# Binder design against a choline-binding protein from Lactobacillaceae

Target sequence: MLKGILSKIMISGTLLVGLMSATAFASTWTISQENVSDSGRWSTLGSSNTKTTNDNDASFNGDALPNWKGYNVKLINSKLEARSSKTGLYLDKTSYAGNNSGLVGYGYYADVRSAPSEPNFSNVKLHFSADHK

Starting binder: QEEEFEFTEEQLKNFEMLLKRLAKKLGGKDAESIKKRFGIDFKNMSGRELVRSQARVRELLEAMDDDDDDDQ

Predicted starting complex, target first:
């Protein structure tokens, strides 16, 4: 097993600092696939996105949203702590969650939940950013 | 025909991370002790059972929340 994923962040710290010294990083989208429980419960953790700006919101766009009763989404860290307000998650439309408390250089996740009245589990796909896109 | 959803390797790694955190908070040794205690078995549980189990683990962790500013 390659232990370099965690070491990659630590080893890349010098490179990241160098890039931040010479040029600003462009913000990116991350495609995340997540299993969402019923009844307004929050999803599994998917893929992470590195925050590169001090933007006060985070950006979310639904790519596959099977359940029509809708979803909410927020930015979280790896410890499940909220790093933004909640907002709606919509098919092929970018929504923004404010009060972004993420830190530049750290990885964040999209946390997705079903509607409170939703009886079904679903697999959702979205793209999101810890920055304003 | 209903599609059965599965955890990806990344999602299982993330779930393992949550289990390790819960073990630390409960004074246990590792994620395996939590899996045994809560009946969690990545190989023999359905995707729905795993999602439900992760939701339970998340609820427990959130109830024990340490206000820690370390984001990684």
């Amino acid at each position: 097993m390659l232990k370099g994923i965690l070491s990659k962040i630590m080893i890349s710290g010098t490179l990241l600092v160098g890039l931040m010294s010479a040029t600003a990083f462009a913000s990116t989208w991350t495609i995340s696939q997540e299993n969402v429980s019923d009844s307004g419960r929050w999803s599994t953790l998917g893929s992470s996105n590195t925050k590169t700006t001090n933007d006060n919101d985070a950006s979310f766009n639904g790519d596959a949203l099977p359940n029509w009763k809708g979803y909410n989404v927020k930015l979280i860290n790896s410890k499940l702590e909220a790093r933004s307000s909640k907002t709606g998650l919509y098919l092929d439309k970018t929504s923004y969650a404010g009060n972004n408390s993420g830190l530049v250089g750290y990885g964040y996740y999209a946390d997705v939940r079903s509607a409170p009245s939703e009886p079904n589990f679903s697999n959702v796909k979205l793209h999101f950013s810890a920055d304003h896109k | 025909q209903e599609e059965e959803f599965e955890f990806t390797e990344e999602q299982l790694k993330n779930f393992e991370m949550l289990l390790k955190r819960l073990a630390k908070k409960l004074g246990g040794k590792d994620a395996e002790s939590i899996k045994k205690r809560f009946g969690i078995d990545f190989k023999n549980m359905s995707g729905r059972e795993l999602v439900r189990s992760q939701a339970r683990v998340r609820e427990l962790l959130e109830a024990m929340d340490d206000d820690d500013d370390d984001d990684q």

Every structure and every change in binding described here comes from a computer model's assessment of predicted interfaces, not from measurement.

## Step 1

Q: What does F7Y/L61S do to the starting binder, our first template?

A: The variant scores below the template in the model. Binder F7, in the N-terminal loop, rests against target T44, and L61 in helix 3 just grazes target L80. Both replacements add a hydroxyl, and serine also removes hydrophobic bulk. The variant cannot be placed reliably on the target, and either change could be responsible.

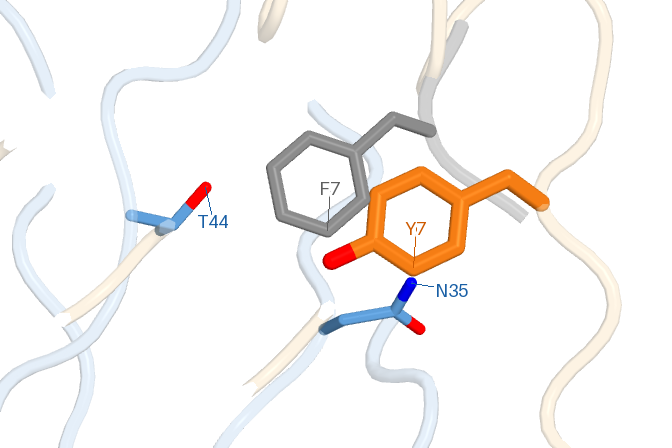
Binder F7Y near target N35 and T44, with the old side chain in gray, the new one in orange and target residues in blue. These views use one predicted model apiece and draw its polar contacts as dashes; the text goes by what most predictions agree on, which may be fewer bonds.

## Step 2

Q: What happens with F5E?

A: Computed binding goes down sharply. Binder F5, in the same loop, packs against target N35 and F121. With glutamate there, the model finds no convincing bound arrangement. A charged carboxylate is probably a poor substitute for a nonpolar ring beside the target's phenylalanine.

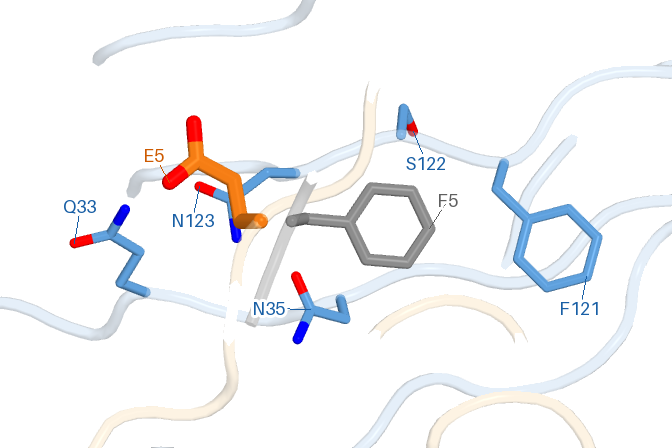
Binder F5E with target N35, F121, S122 and N123.

## Step 3

Q: How does F5H/R48N/D68T fare?

A: It is predicted to be deleterious. In the template, binder F5 and R48 of helix 3 both lean on target F121, while D68 in the acidic tail forms a salt bridge with target K79. Histidine is more polar than phenylalanine, asparagine lacks arginine's reach, and threonine has no charge. The variant's position is uncertain, and these effects cannot be separated.

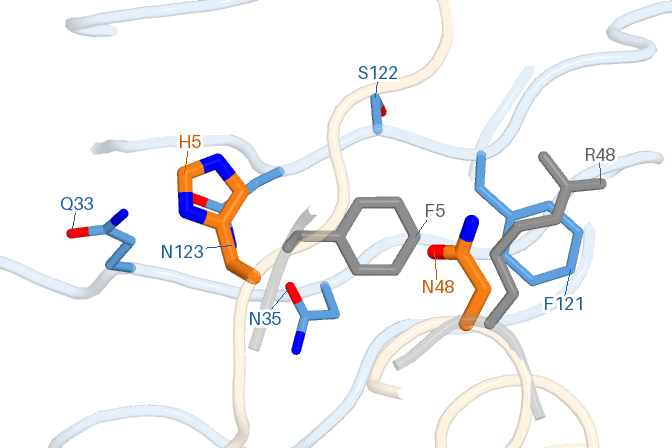
Binder F5H/R48N with target N35, F121, S122 and N123.

## Step 4

Q: What is the effect of R21E/V51R/Q54L?

A: The variant is less likely to bind, by the model. Binder R21 in helix 1 packs against target K79 and hydrogen-bonds to its backbone. In helix 3, V51 nestles against target N35, S37 and F121, and Q54 against T44. No dependable complex emerges. Crowding by arginine at the valine's site is one possible cause, but the other replacements may matter as much.

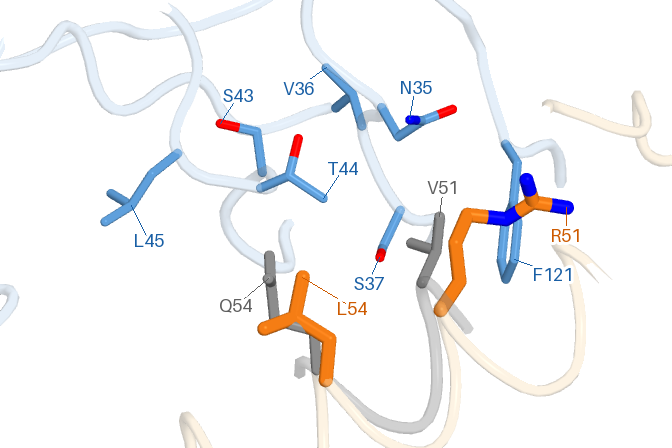
Binder V51R/Q54L with target N35, S37, T44 and F121.

## Step 5

Q: What follows from E10N/Q11S in helix 1?

A: A much weaker binder is expected. Binder E10 hydrogen-bonds to target S47, and Q11 to target T44 and the backbone of Q33. Both new side chains are shorter and may fail to reach these partners, though the model gives no trustworthy placement in which to check.

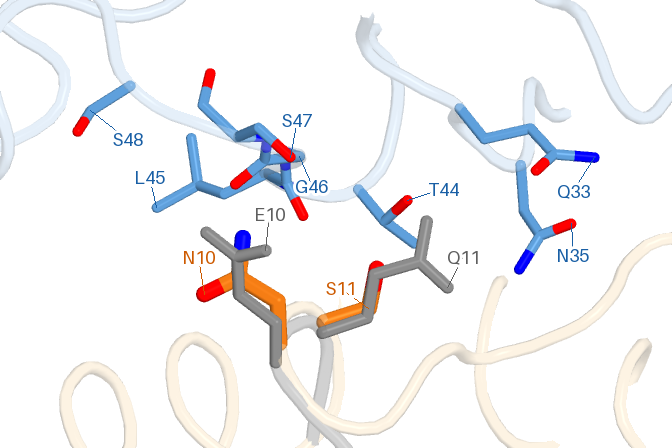
Binder E10N/Q11S, with the variant laid onto the template's pose, near target Q33, T44 and S47.

## Step 6

Q: What does D69P do in the tail?

A: Computed binding goes down. Binder D69 only brushes target R83, yet the proline variant has no well-defined bound position. So faint a contact hardly explains this. Proline may restrict the backbone that positions its neighbours, binder D68 and D71, which form salt bridges with target K79 and R83 respectively.

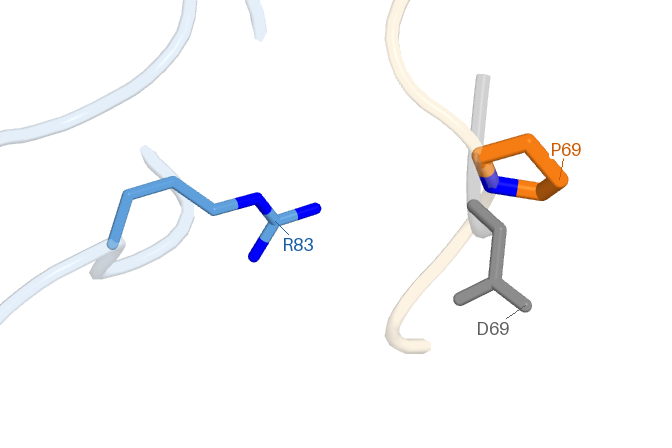
Binder D69P beside target R83.

## Step 7

Q: How does A55V/Q72D compare with the template?

A: It scores above the template in the model. Binder A55 in helix 3 has no consistent partner, whereas valine lightly touches target S37, R41 and W42. The terminal Q72 only skims target S78 and Y106. Aspartate there forms a salt bridge with target R83, hydrogen-bonds to Y108, and packs against L103, Y106 and Y108. An acid suits this arginine and tyrosine patch, although neither replacement is tested alone. Both enter the template.

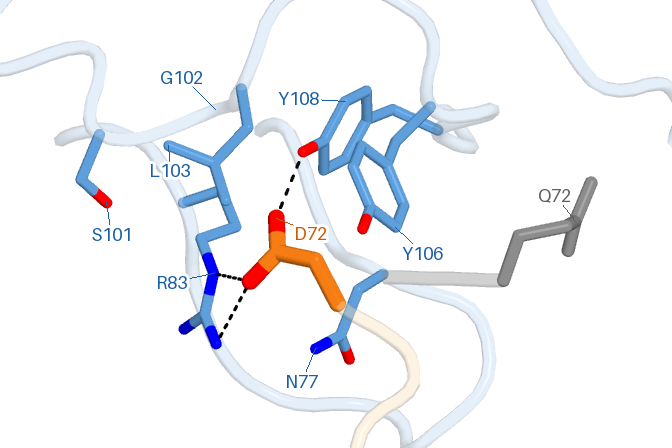
Binder Q72D, with the old binder laid onto the new pose, among target R83, L103, Y106 and Y108.

## Step 8

Q: What comes of E10K/L18A/R58K?

A: The set is predicted to be strongly deleterious. Binder E10 hydrogen-bonds to target S47, and L18 in helix 1 packs against target L45 and L80. Binder R58 in helix 3 lies against target W42 and L80, hydrogen-bonds to the S43 backbone and forms a salt bridge with D111. The variant reverses a charge, trims a hydrophobic side chain and loses a guanidinium group all at once, and the model cannot settle on how it sits.

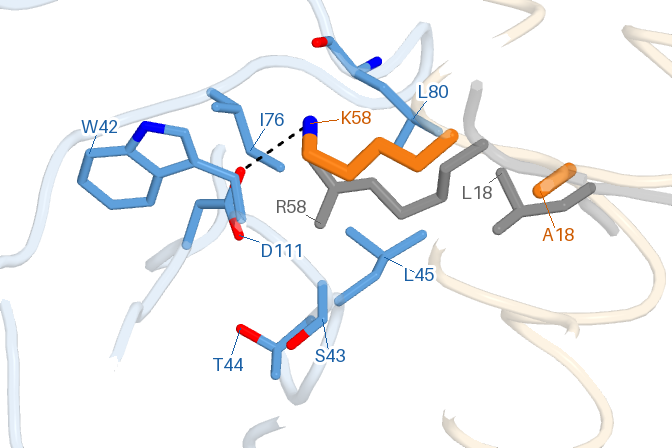
Binder L18A/R58K with target W42, S43, L45, L80 and D111.

## Step 9

Q: What does R21H change?

A: It is predicted to be neutral. Histidine at binder position 21 packs against target K79 as arginine does, so this contact seems not to need arginine specifically. In the tail, binder D68 gains a backbone hydrogen bond to target E81, while D67 comes close to that like charge. The template keeps R21.

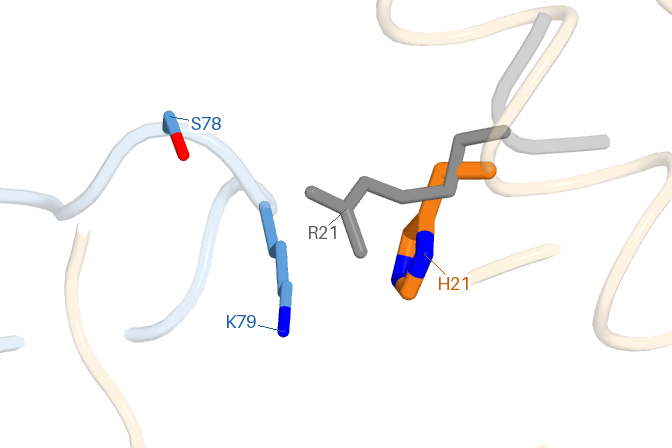
Binder R21H beside target S78 and K79.

## Step 10

Q: What about E10D by itself?

A: The variant is expected to be a weaker binder. Binder E10 packs and hydrogen-bonds with target S47, but aspartate, one carbon shorter, scarcely reaches it. Binder M17 also loses its packing against target S78, and the tail's contacts shift. Reduced reach plausibly matters in this template, which stays unchanged.

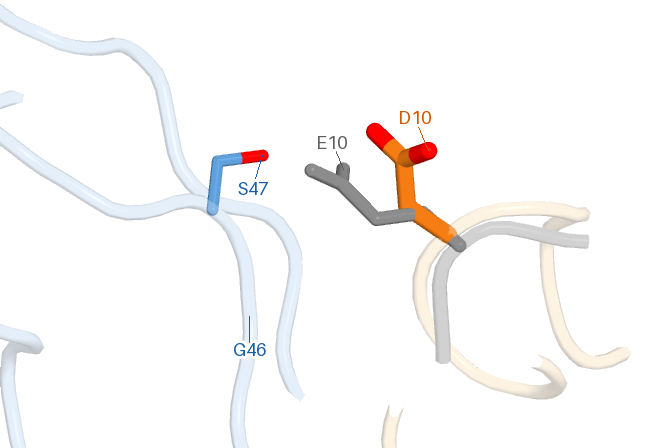
Binder E10D beside target G46 and S47.

## Step 11

Q: Where does F7N/E10D/R58K land?

A: It scores far below the template in the model. Binder F7 packs against target N35 and T44, while asparagine only grazes N35. Binder D10 does hydrogen-bond to target S47 here. Binder K58 holds on to target L80 and the S43 backbone but loses W42 and the D111 salt bridge. Keeping a positive charge does not reproduce arginine's contacts, though the decline cannot be assigned to one replacement.

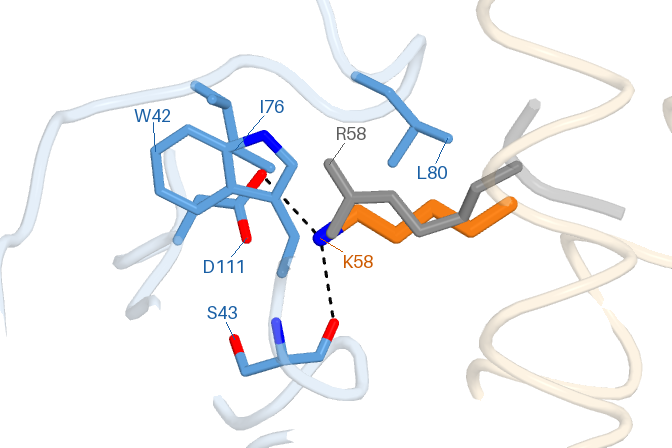
Binder R58K with target W42, S43, L80 and D111.

## Step 12

Q: What is the result of Q54H?

A: Computed binding goes up. Glutamine and histidine at binder position 54 both pack against target T44, and elsewhere binder F5 gains a backbone hydrogen bond to target N35. The flat, more rigid ring may fit the threonine better, but the contacts alone do not establish why it helps. H54 joins the template.

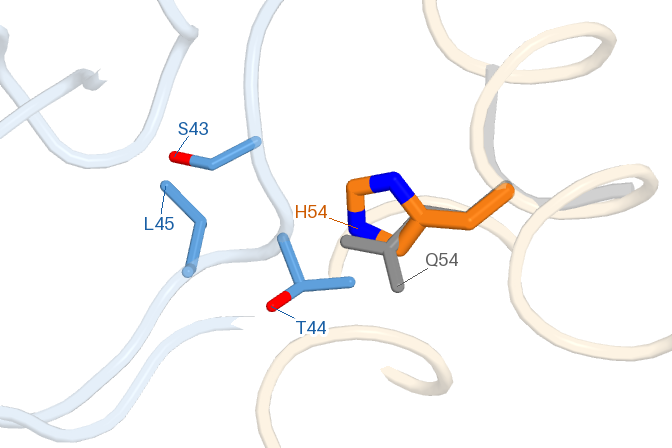
Binder Q54H with target S43, T44 and L45.

## Step 13

Q: How does K29P, in a loop of the binder, turn out?

A: The binder is less likely to bind, by the model. Neither lysine nor proline makes lasting contact with the target. Binder F5 loses its packing against target N35, while Q11 gains a hydrogen bond to target T44. These shifts give no clear explanation, and proline may act indirectly through the binder's shape.

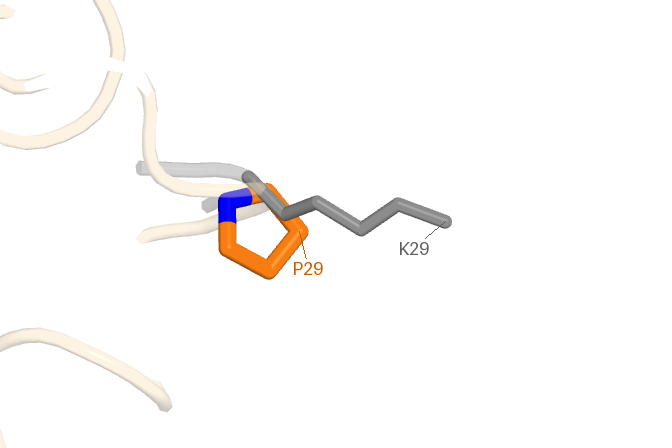
Binder K29P, with no target residue close enough to be drawn.

## Step 14

Q: What does F7W/E10D/Q11E bring?

A: The combination is predicted to be beneficial. Binder W7 packs against target T44 as F7 does, and D10 retains both packing and hydrogen bonding with target S47. Binder Q11 hydrogen-bonds to the backbone of target Q33, whereas E11 packs against E34 and T44 and hydrogen-bonds to T44 and to both side chain and backbone of N35. Binder T8 and N14 gain packing against target Q33 and Y109 respectively, while F5 lets go of N35 and N123.

The network around E11 is a plausible contributor, but it is not isolated. Since E10D alone lowers computed binding in step 10, aspartate may simply be tolerated here. All three replacements enter the template.

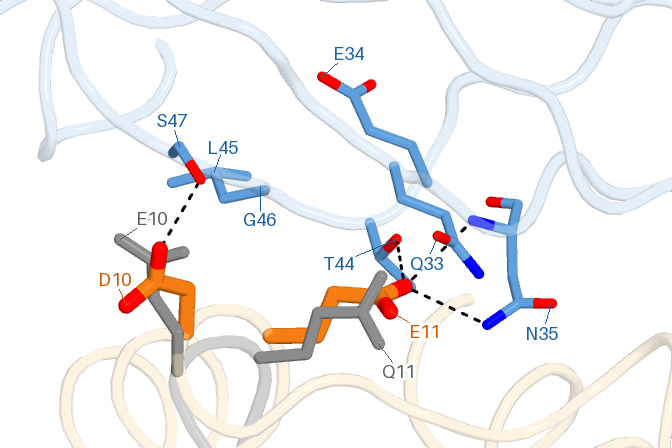
Binder E10D/Q11E with target Q33, E34, N35, T44 and S47.

## Step 15

Q: How does the model judge R58Y?

A: Computed binding falls steeply. Tyrosine at binder position 58 preserves the packing against target W42 and L80 and removes a like-charge encounter with K74. However, the salt bridge with target D111 and the hydrogen bond to the S43 backbone disappear, as do some tail contacts. Packing alone appears insufficient here, and the lysine in step 11 also misses D111. R58 stays.

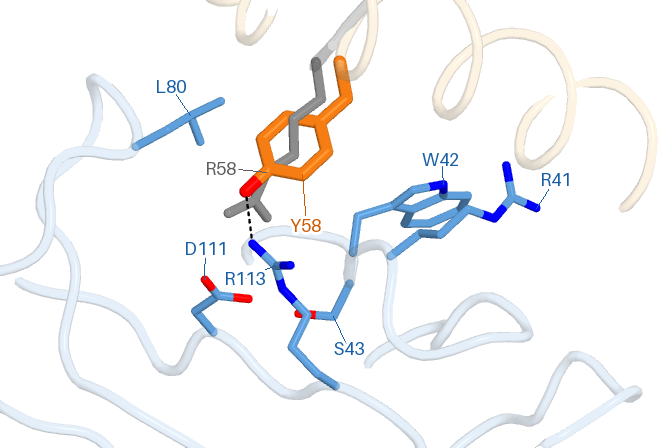
Binder R58Y with target W42, S43, L80 and D111.

## Step 16

Q: What happens with E11A/R52G?

A: The variant is far less likely to bind, by the model. Alanine cannot make the hydrogen bonds from binder E11 to target N35 and T44. Glycine removes the side chain that binder R52 lays against target F121, and may also loosen helix 3. Either could explain why no reliable complex is predicted.

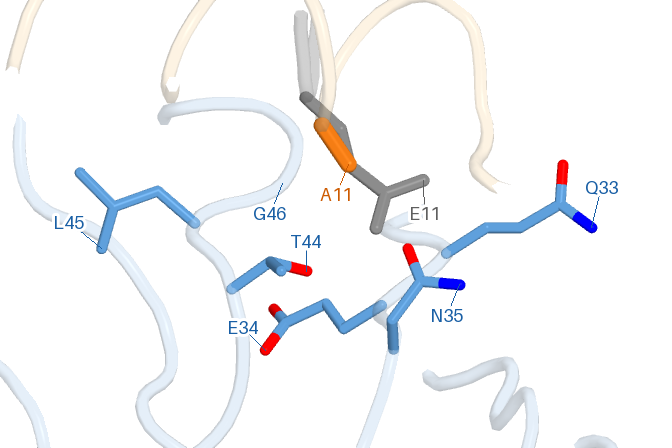
Binder E11A with target E34, N35 and T44.

## Step 17

Q: What does D66S do in the tail?

A: It scores about level with the template in the model. Binder D66 is only just in touch with target K79, and serine makes a similarly faint contact with target E81. This position seems peripheral, and the template keeps D66.

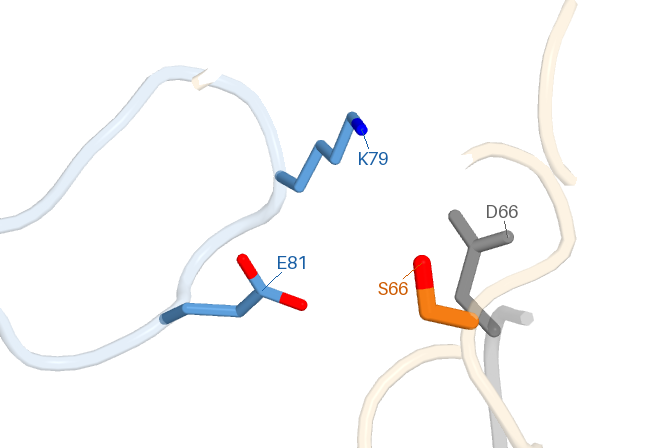
Binder D66S near target K79 and E81.

## What this target wants from a binder

The best design is the template from step 14. It carries F7W/E10D/Q11E/Q54H/A55V/Q72D and is expected to be a much stronger binder than the start, with a confidently predicted interface.

Final binder: QEEEFEWTEDELKNFEMLLKRLAKKLGGKDAESIKKRFGIDFKNMSGRELVRSHVRVRELLEAMDDDDDDDD

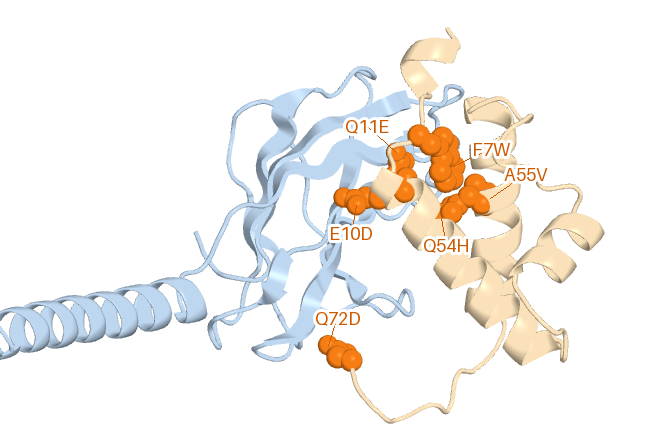
The final complex, with the target in pale blue, the binder in pale orange and side chains that differ from the start as orange spheres.

The predictions most clearly favor arginine at binder position 58, where it combines packing against target W42 and L80 with polar contacts to S43 and D111. They also favor phenylalanine at binder position 5 against target F121, and histidine over glutamine at 54 against target T44.

Other preferences rest on combined replacements. These point to a large aromatic at binder position 7 against target T44, glutamate at 11 for target N35 and T44, and an acid at 10 that can reach target S47. Leucine at binder position 18 and valines at 51 and 55 supply packing, and aspartate at 72 complements target R83 and Y108. Binder positions 21 and 66 tolerate histidine and serine respectively.

The predictions argue against glutamate at binder position 5, tyrosine at 58, and proline at 29 or 69, even though these last two sites have little or no target contact. Variants with a small side chain at 11 or lysine at 58 also fare poorly in the model, though always alongside other changes.